Biochemist: The target is an ester cyclase from Actinomycetes: MTETRQNDIHQPLTRVQAAVNAGDLEAVLSLIDEVCAPDLVLHTPVPSSETGPALMKAVWITLMGAFPDLRVDTREVITEGDKTVYRNVVTGTHHGTYMGVPPTGRTVSYDEIFIVRVVDGKIAEVRGVVDTAAQMRQLGLIPAPHTPAGSTAPAAPARAAGSREAKE

The starting design is a 72-residue minibinder: SVRELLQEFVDELEKYKDDPEKLKEIEDKYEEKLKEKIGSFNAQALVSFFAYRIKKKVGNTSHLRKVVDLYN

Computed backbone of the complex, before any changes:
Amino acid sequence: MTETRQNDIHQPLTRVQAAVNAGDLEAVLSLIDEVCAPDLVLHTPVPSSETGPALMKAVWITLMGAFPDLRVDTREVITEGDKTVYRNVVTGTHHGTYMGVPPTGRTVSYDEIFIVRVVDGKIAEVRGVVDTAAQMRQLGLIPAPHTPAGSTAPAAPARAAGSREAKE
Amino acid sequence: SVRELLQEFVDELEKYKDDPEKLKEIEDKYEEKLKEKIGSFNAQALVSFFAYRIKKKVGNTSHLRKVVDLYN
């Protein structure tokens, strides 16, 4: 059966992510105006005075500028009521300045989960978490997880919780 | 205007796309000019987006010019 998957009924963020994966910033910016409520509440650690759709634009410009080959791969979509949860794996190569950090040339691959509330077909609120510890470790900005001190145990696993191998 | 600055920036990037030292000067110049209008964070992000794509996608600036048209 060639049924449309149920997760497609809440596609506004999926459309933005497809434009991101195409490297098409013009489409990203236009789609944000189309699919976001004017009073969008976006919860992000990005340091910007913008609010609403302008803030979402700033986030994507930042990511696409810092990671020109950025890909957002949606692994799970769960819908309950007016909320859709996206679990994504984000990959890219650090070729532009990111949050004040000059390009390192390193690759990243990290998880994120966002809860998106949709009202009348438009994104009204986005809240979630990004595995920034994995991202920063992969960029070489923080150390790998610590092995317990004074132990005679075998070498501890090098990965922090939530870390992913880079996709090539 | 931001649009006018971005137009100039794309034109300069395209003109000097094969001169890495000149490109660096152009990036720094326009980041400073844009910073005054849209702040340091957004200026840096836009400059990075545009400059990388010119350096790697020689001959296809039409996409960047469409992005410019979205600004005032």

Where do they meet?

Structural biologist: The site spans the target's helical residues around L25 and from A58 to G65, plus loops including P68 and H95 to G100. The binder's third helix lies across target I61, T62 and G65, while its fourth covers target D24, L25, E26 and L29. All structures and outcomes here are computed predictions, not measurements. Each step is compared with the parent, the best design so far.

Biochemist: What does F49L do in the binder's third helix?

Structural biologist: It is predicted to be very harmful. F49 rests against target L25, M64 and G65, and with leucine there is no reliable pose. The smaller, branched side chain probably cannot cover this nonpolar patch as a flat ring does.

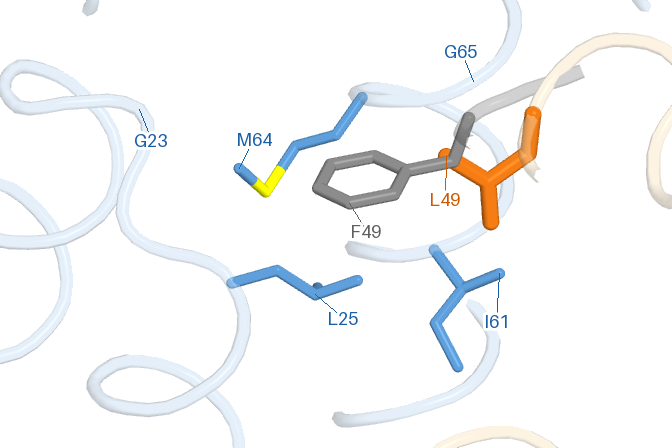
F49L near target L25, M64 and G65, with the old side chain gray, the new one orange and target residues blue. Throughout, dashed lines are the polar contacts of just the one model drawn; a bond that most other predictions lack is treated as absent in the text.

Biochemist: And Q44E, in the same helix?

Structural biologist: That is superior by the score and becomes the parent. Glutamate keeps glutamine's packing on target T97 and adds a hydrogen bond to the backbone of target G100, plausibly because a carboxylate is a good acceptor for backbone NH groups. Binder N42 also gains a hydrogen bond to target E50, and binder S48 to the backbone of target T97.

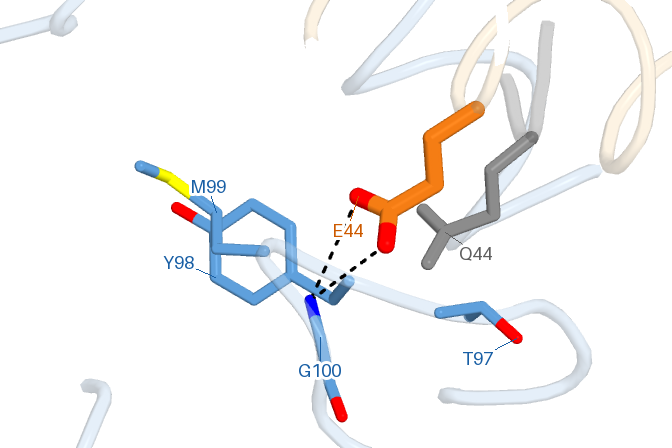
Q44E beside the target loop from T97 to G100.

Biochemist: How about I38T, in the second helix?

Structural biologist: It is predicted to be harmful. I38 only grazes target E50, yet the threonine variant cannot be placed with confidence. So faint a contact does not explain the result.

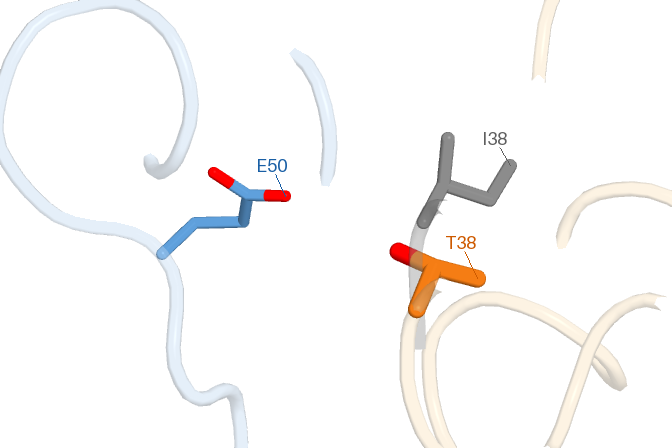
I38T next to target E50.

Biochemist: What if the third helix takes F41Y?

Structural biologist: By the score, that is far inferior. F41 lies against target V46, P47, S48, A58, T62 and M99, and tyrosine leaves the pose uncertain. There may be no room for a hydroxyl at the ring's tip.

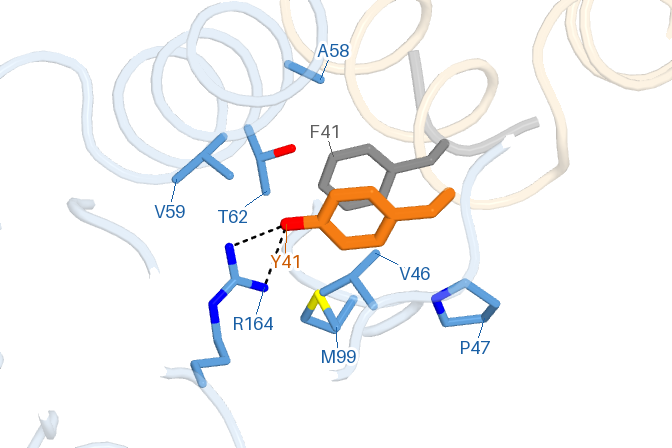
F41Y among target V46, P47, A58, T62 and M99.

Biochemist: And F41Q?

Structural biologist: This is predicted to be very helpful, so the parent now carries Q44E + F41Q. The ring's broad packing gives way to light contact with target T62 and M99. Those contacts alone do not explain the gain, though a flexible amide may suit the neighbourhood of T62's hydroxyl.

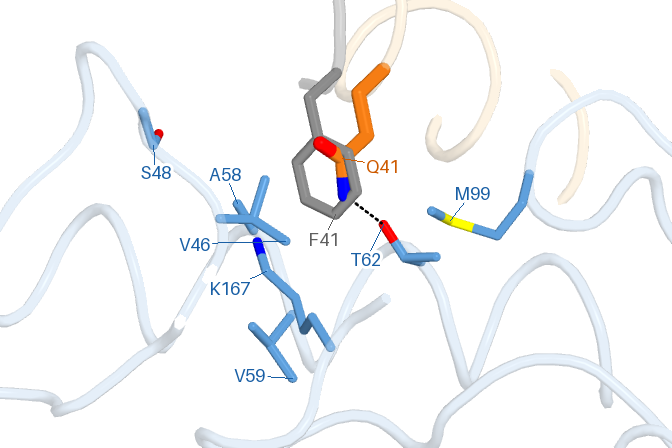
F41Q with target V46, A58, T62 and M99.

Biochemist: Further along that helix, what comes of R53F?

Structural biologist: The variant is much inferior by the score, and its placement is unresolved. R53 just brushes target G23, M64 and P68. A rigid ring may fit this edge less easily than a flexible, charged chain, but the contacts say little.

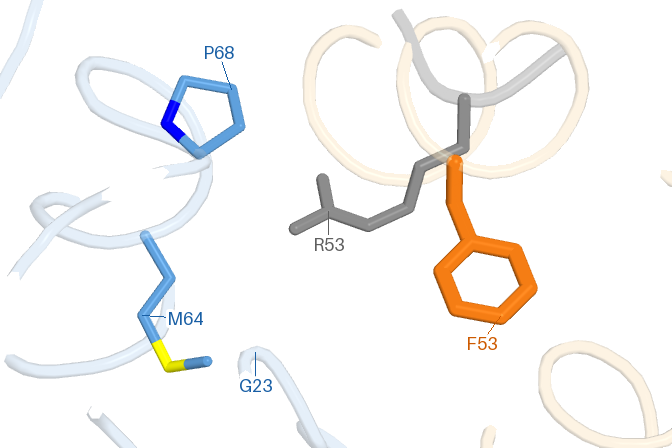
R53F near target G23, M64 and P68.

Biochemist: Back at position 41, what about Q41A?

Structural biologist: Alanine is predicted to be very harmful. Glutamine reaches target T62 and M99, if only lightly, whereas this variant finds no dependable pose. Shedding bulk therefore seems insufficient to explain glutamine's advantage; its length or polarity probably matters.

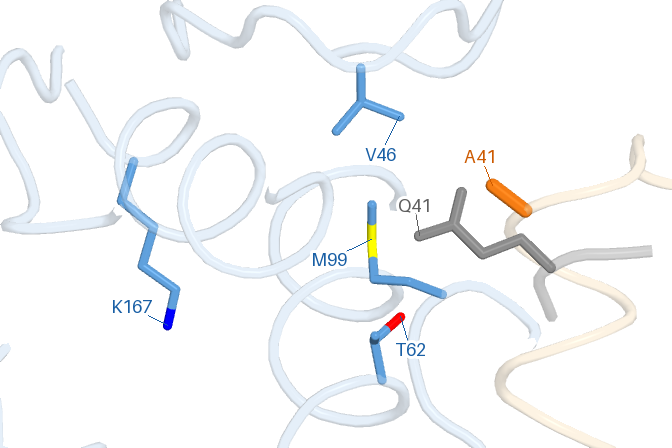
Q41A beside target V46, T62 and M99.

Biochemist: How does H63F fare in the fourth helix?

Structural biologist: It is far inferior by the score. H63 sits against target D24, L25 and E26 and hydrogen-bonds to L25's backbone. Phenylalanine keeps a ring but cannot make that bond, which may be why no convincing complex emerges.

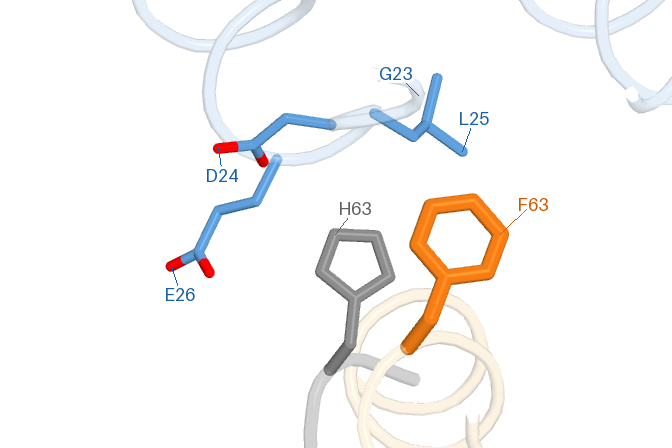
H63F against target G23, D24, L25 and E26.

Biochemist: What does Q41M give?

Structural biologist: A result predicted to be very harmful. Methionine packs against target P47 and M99, replacing glutamine's glancing contacts with T62 and M99, while binder H63 loses its bond to the backbone of target L25. Methionine has similar reach, so glutamine's polar tip looks like the useful feature.

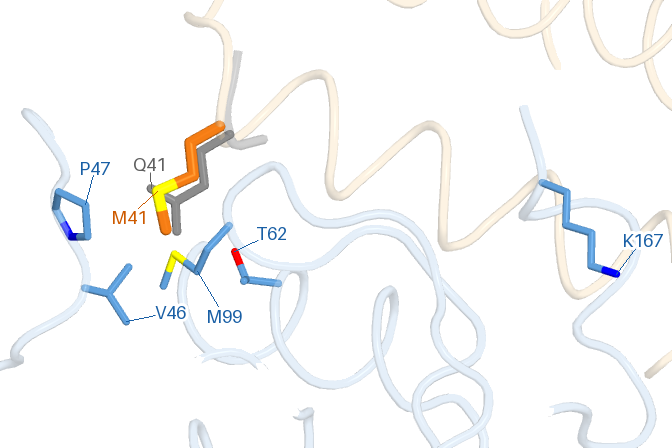
Q41M with target V46, P47, T62 and M99.

Biochemist: And A45T, one turn along?

Structural biologist: By the score it is much inferior. Alanine's methyl group lies against target I61 and T62, and threonine yields no trustworthy pose. Its branched side chain likely crowds a spot where the helices come close.

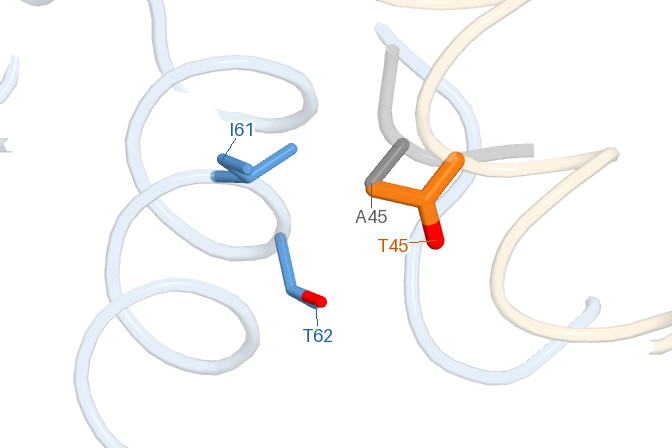
A45T facing target I61 and T62.

Biochemist: What happens with Y71Q, in the binder's tail?

Structural biologist: It is predicted to be very harmful. Tyrosine leans on target L29, but the binder shifts and glutamine merely skims target G105. Binder E44 trades its bond to target G100 for one to T97, and binder A45 leaves target T62. Binder S48 swaps packing on target G65 for a bond to its backbone, and binder F49 picks up target P68. The tyrosine ring may help hold the whole binder in register.

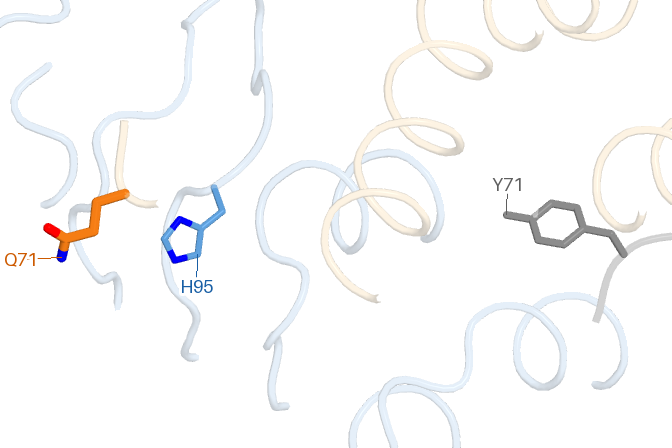
Y71Q with target H95, the old binder laid onto the new pose.

Biochemist: What about S48L, in the binder's third helix?

Structural biologist: That is far inferior by the score, with no settled pose. The serine nestles against target G65 and hydrogen-bonds to the backbone of target T97. Leucine has no hydroxyl and is probably too big for the gap.

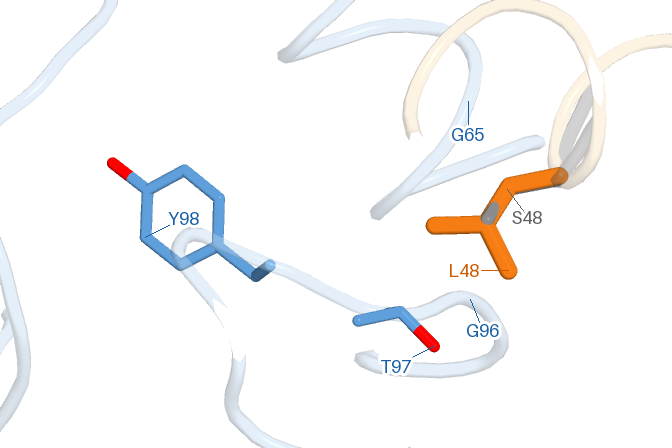
S48L near target G65, G96, T97 and Y98, the variant laid onto the earlier design's pose.

Biochemist: And F49H beside it?

Structural biologist: Histidine is predicted to be very harmful. The parent's packing on target L25, M64 and G65 gives way to an uncertain arrangement. Taken with leucine, this suggests the patch wants a side chain that is both aromatic and nonpolar.

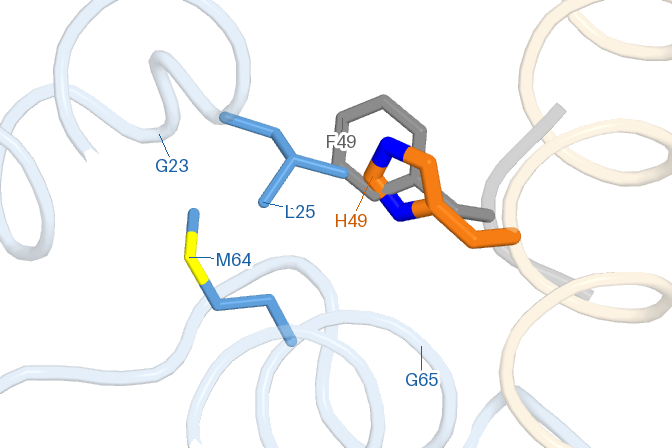
F49H beside target G23, L25, M64 and G65.

Biochemist: How does N42D compare?

Structural biologist: It is much inferior by the score and cannot be positioned reliably. N42 hydrogen-bonds to target E50. Aspartate replaces an amide donor with a negative charge, which would be expected to repel that glutamate.

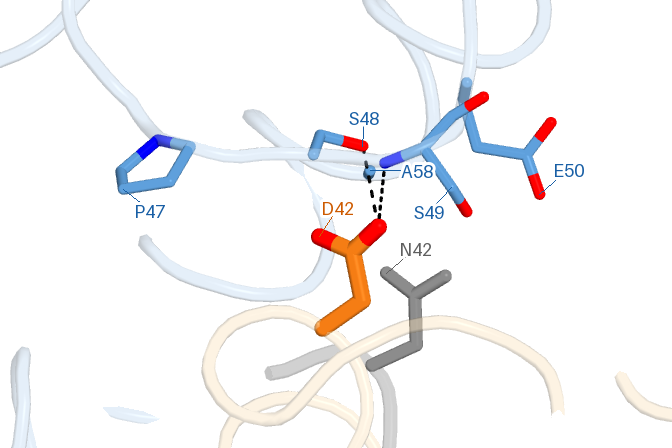
N42D near target P47, S49, E50 and A58.

Biochemist: In the fourth helix, what does K66I do?

Structural biologist: It is predicted to be very harmful. K66 lies along target E26, and isoleucine leaves the binding mode in doubt. No salt bridge is modelled, but a long, positive side chain plausibly suits this acidic neighbour better than a short, greasy one.

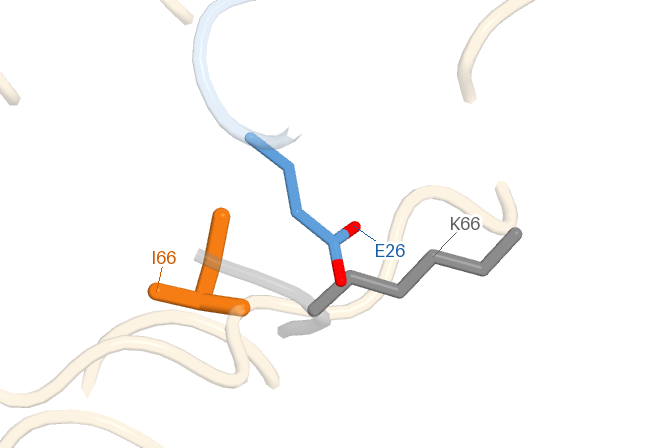
K66I next to target E26.

Biochemist: And H63M?

Structural biologist: The score makes it far inferior, without a credible pose. Like phenylalanine, methionine cannot reproduce histidine's bond to the backbone of target L25. Together they suggest that nonpolar packing is not enough between the target's acidic D24 and E26.

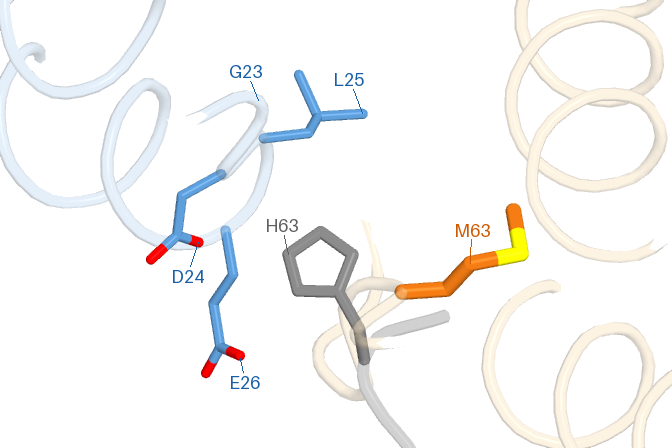
H63M against target G23, D24, L25 and E26.

Biochemist: What about R53G, in the third helix?

Structural biologist: Glycine is predicted to be very harmful, and the pose is poorly defined. Arginine's slight contacts with target G23, M64 and P68 hardly account for that. Since phenylalanine also fares badly, arginine's charge or its support of the helix may matter.

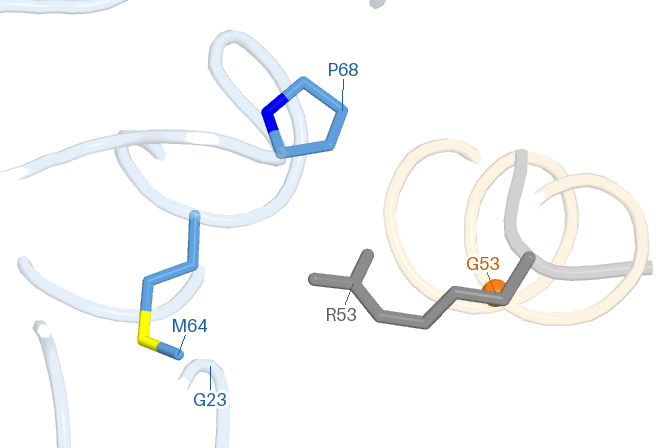
R53G near target G23, M64 and P68, the variant laid onto the earlier design's pose.

Biochemist: And A45G, in that same helix?

Structural biologist: It is far superior by the score and becomes the parent. Where alanine presses on target I61 and T62, glycine lightly touches them and G65. Binder N42 gains packing on target A58, while binder F49 loses target G65. Glycine usually costs helix stability, but here removing the methyl may let the helices settle together, consistent with the result for bulkier threonine.

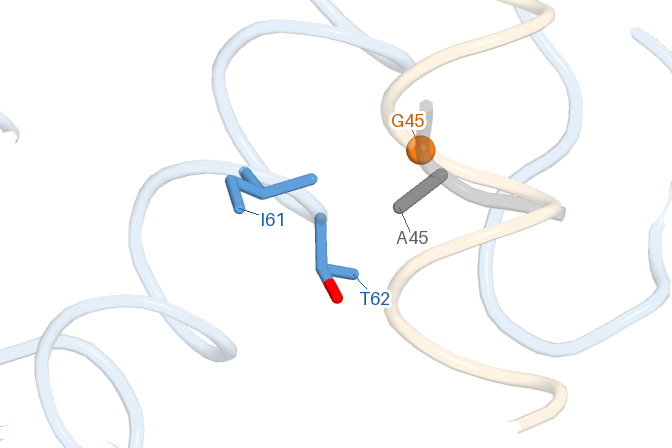
A45G facing target I61 and T62.

Biochemist: Which design comes out best overall?

Structural biologist: The one carrying F41Q + Q44E + A45G: SVRELLQEFVDELEKYKDDPEKLKEIEDKYEEKLKEKIGSQNAEGLVSFFAYRIKKKVGNTSHLRKVVDLYN

It is far superior to the start by the score, and its predicted interface is confident. Binder Q41 now hydrogen-bonds to target T62, and binder E44 to the backbone of target M99 and G100. The earlier hydrogen bonds from binder N42 and S48 no longer appear, though both residues still pack against the target.

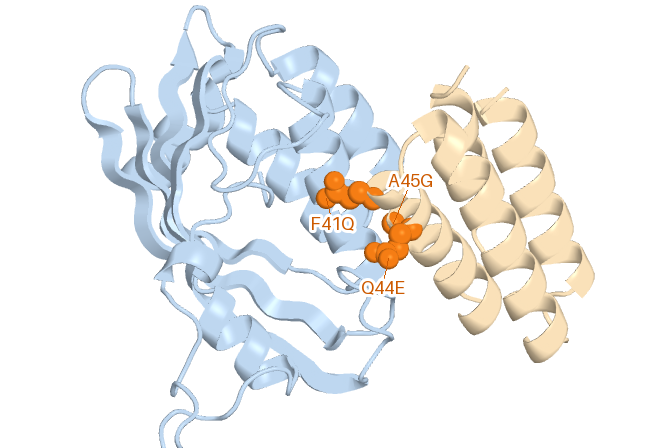
The final complex, with the target pale blue, the binder pale orange and side chains that differ from the start as orange spheres.

Biochemist: So what does this target want from a binder?

Structural biologist: In the binder's third helix, the predictions favor glutamine at 41 for target T62, glutamate at 44 for the backbone of target M99 and G100, and glycine at 45, where space seems tight. They favor a neutral amide at 42, a small serine at 48, and phenylalanine at 49 over target L25 and M64.

Toward the binder's end, they favor histidine at 63 for the backbone of target L25, lysine at 66 beside target E26, and tyrosine at 71. Binder L46, Y52, V67 and L70 add packing on target I61, P68, L25 and L29 respectively, though no mutation tests them. Binder I38 and R53 appear worth keeping despite their sparse contacts.

The predictions argue against bulk at binder positions 45 and 48, negative charge at 42, leucine or histidine at 49, and nonpolar replacements at 41, 63 and 66.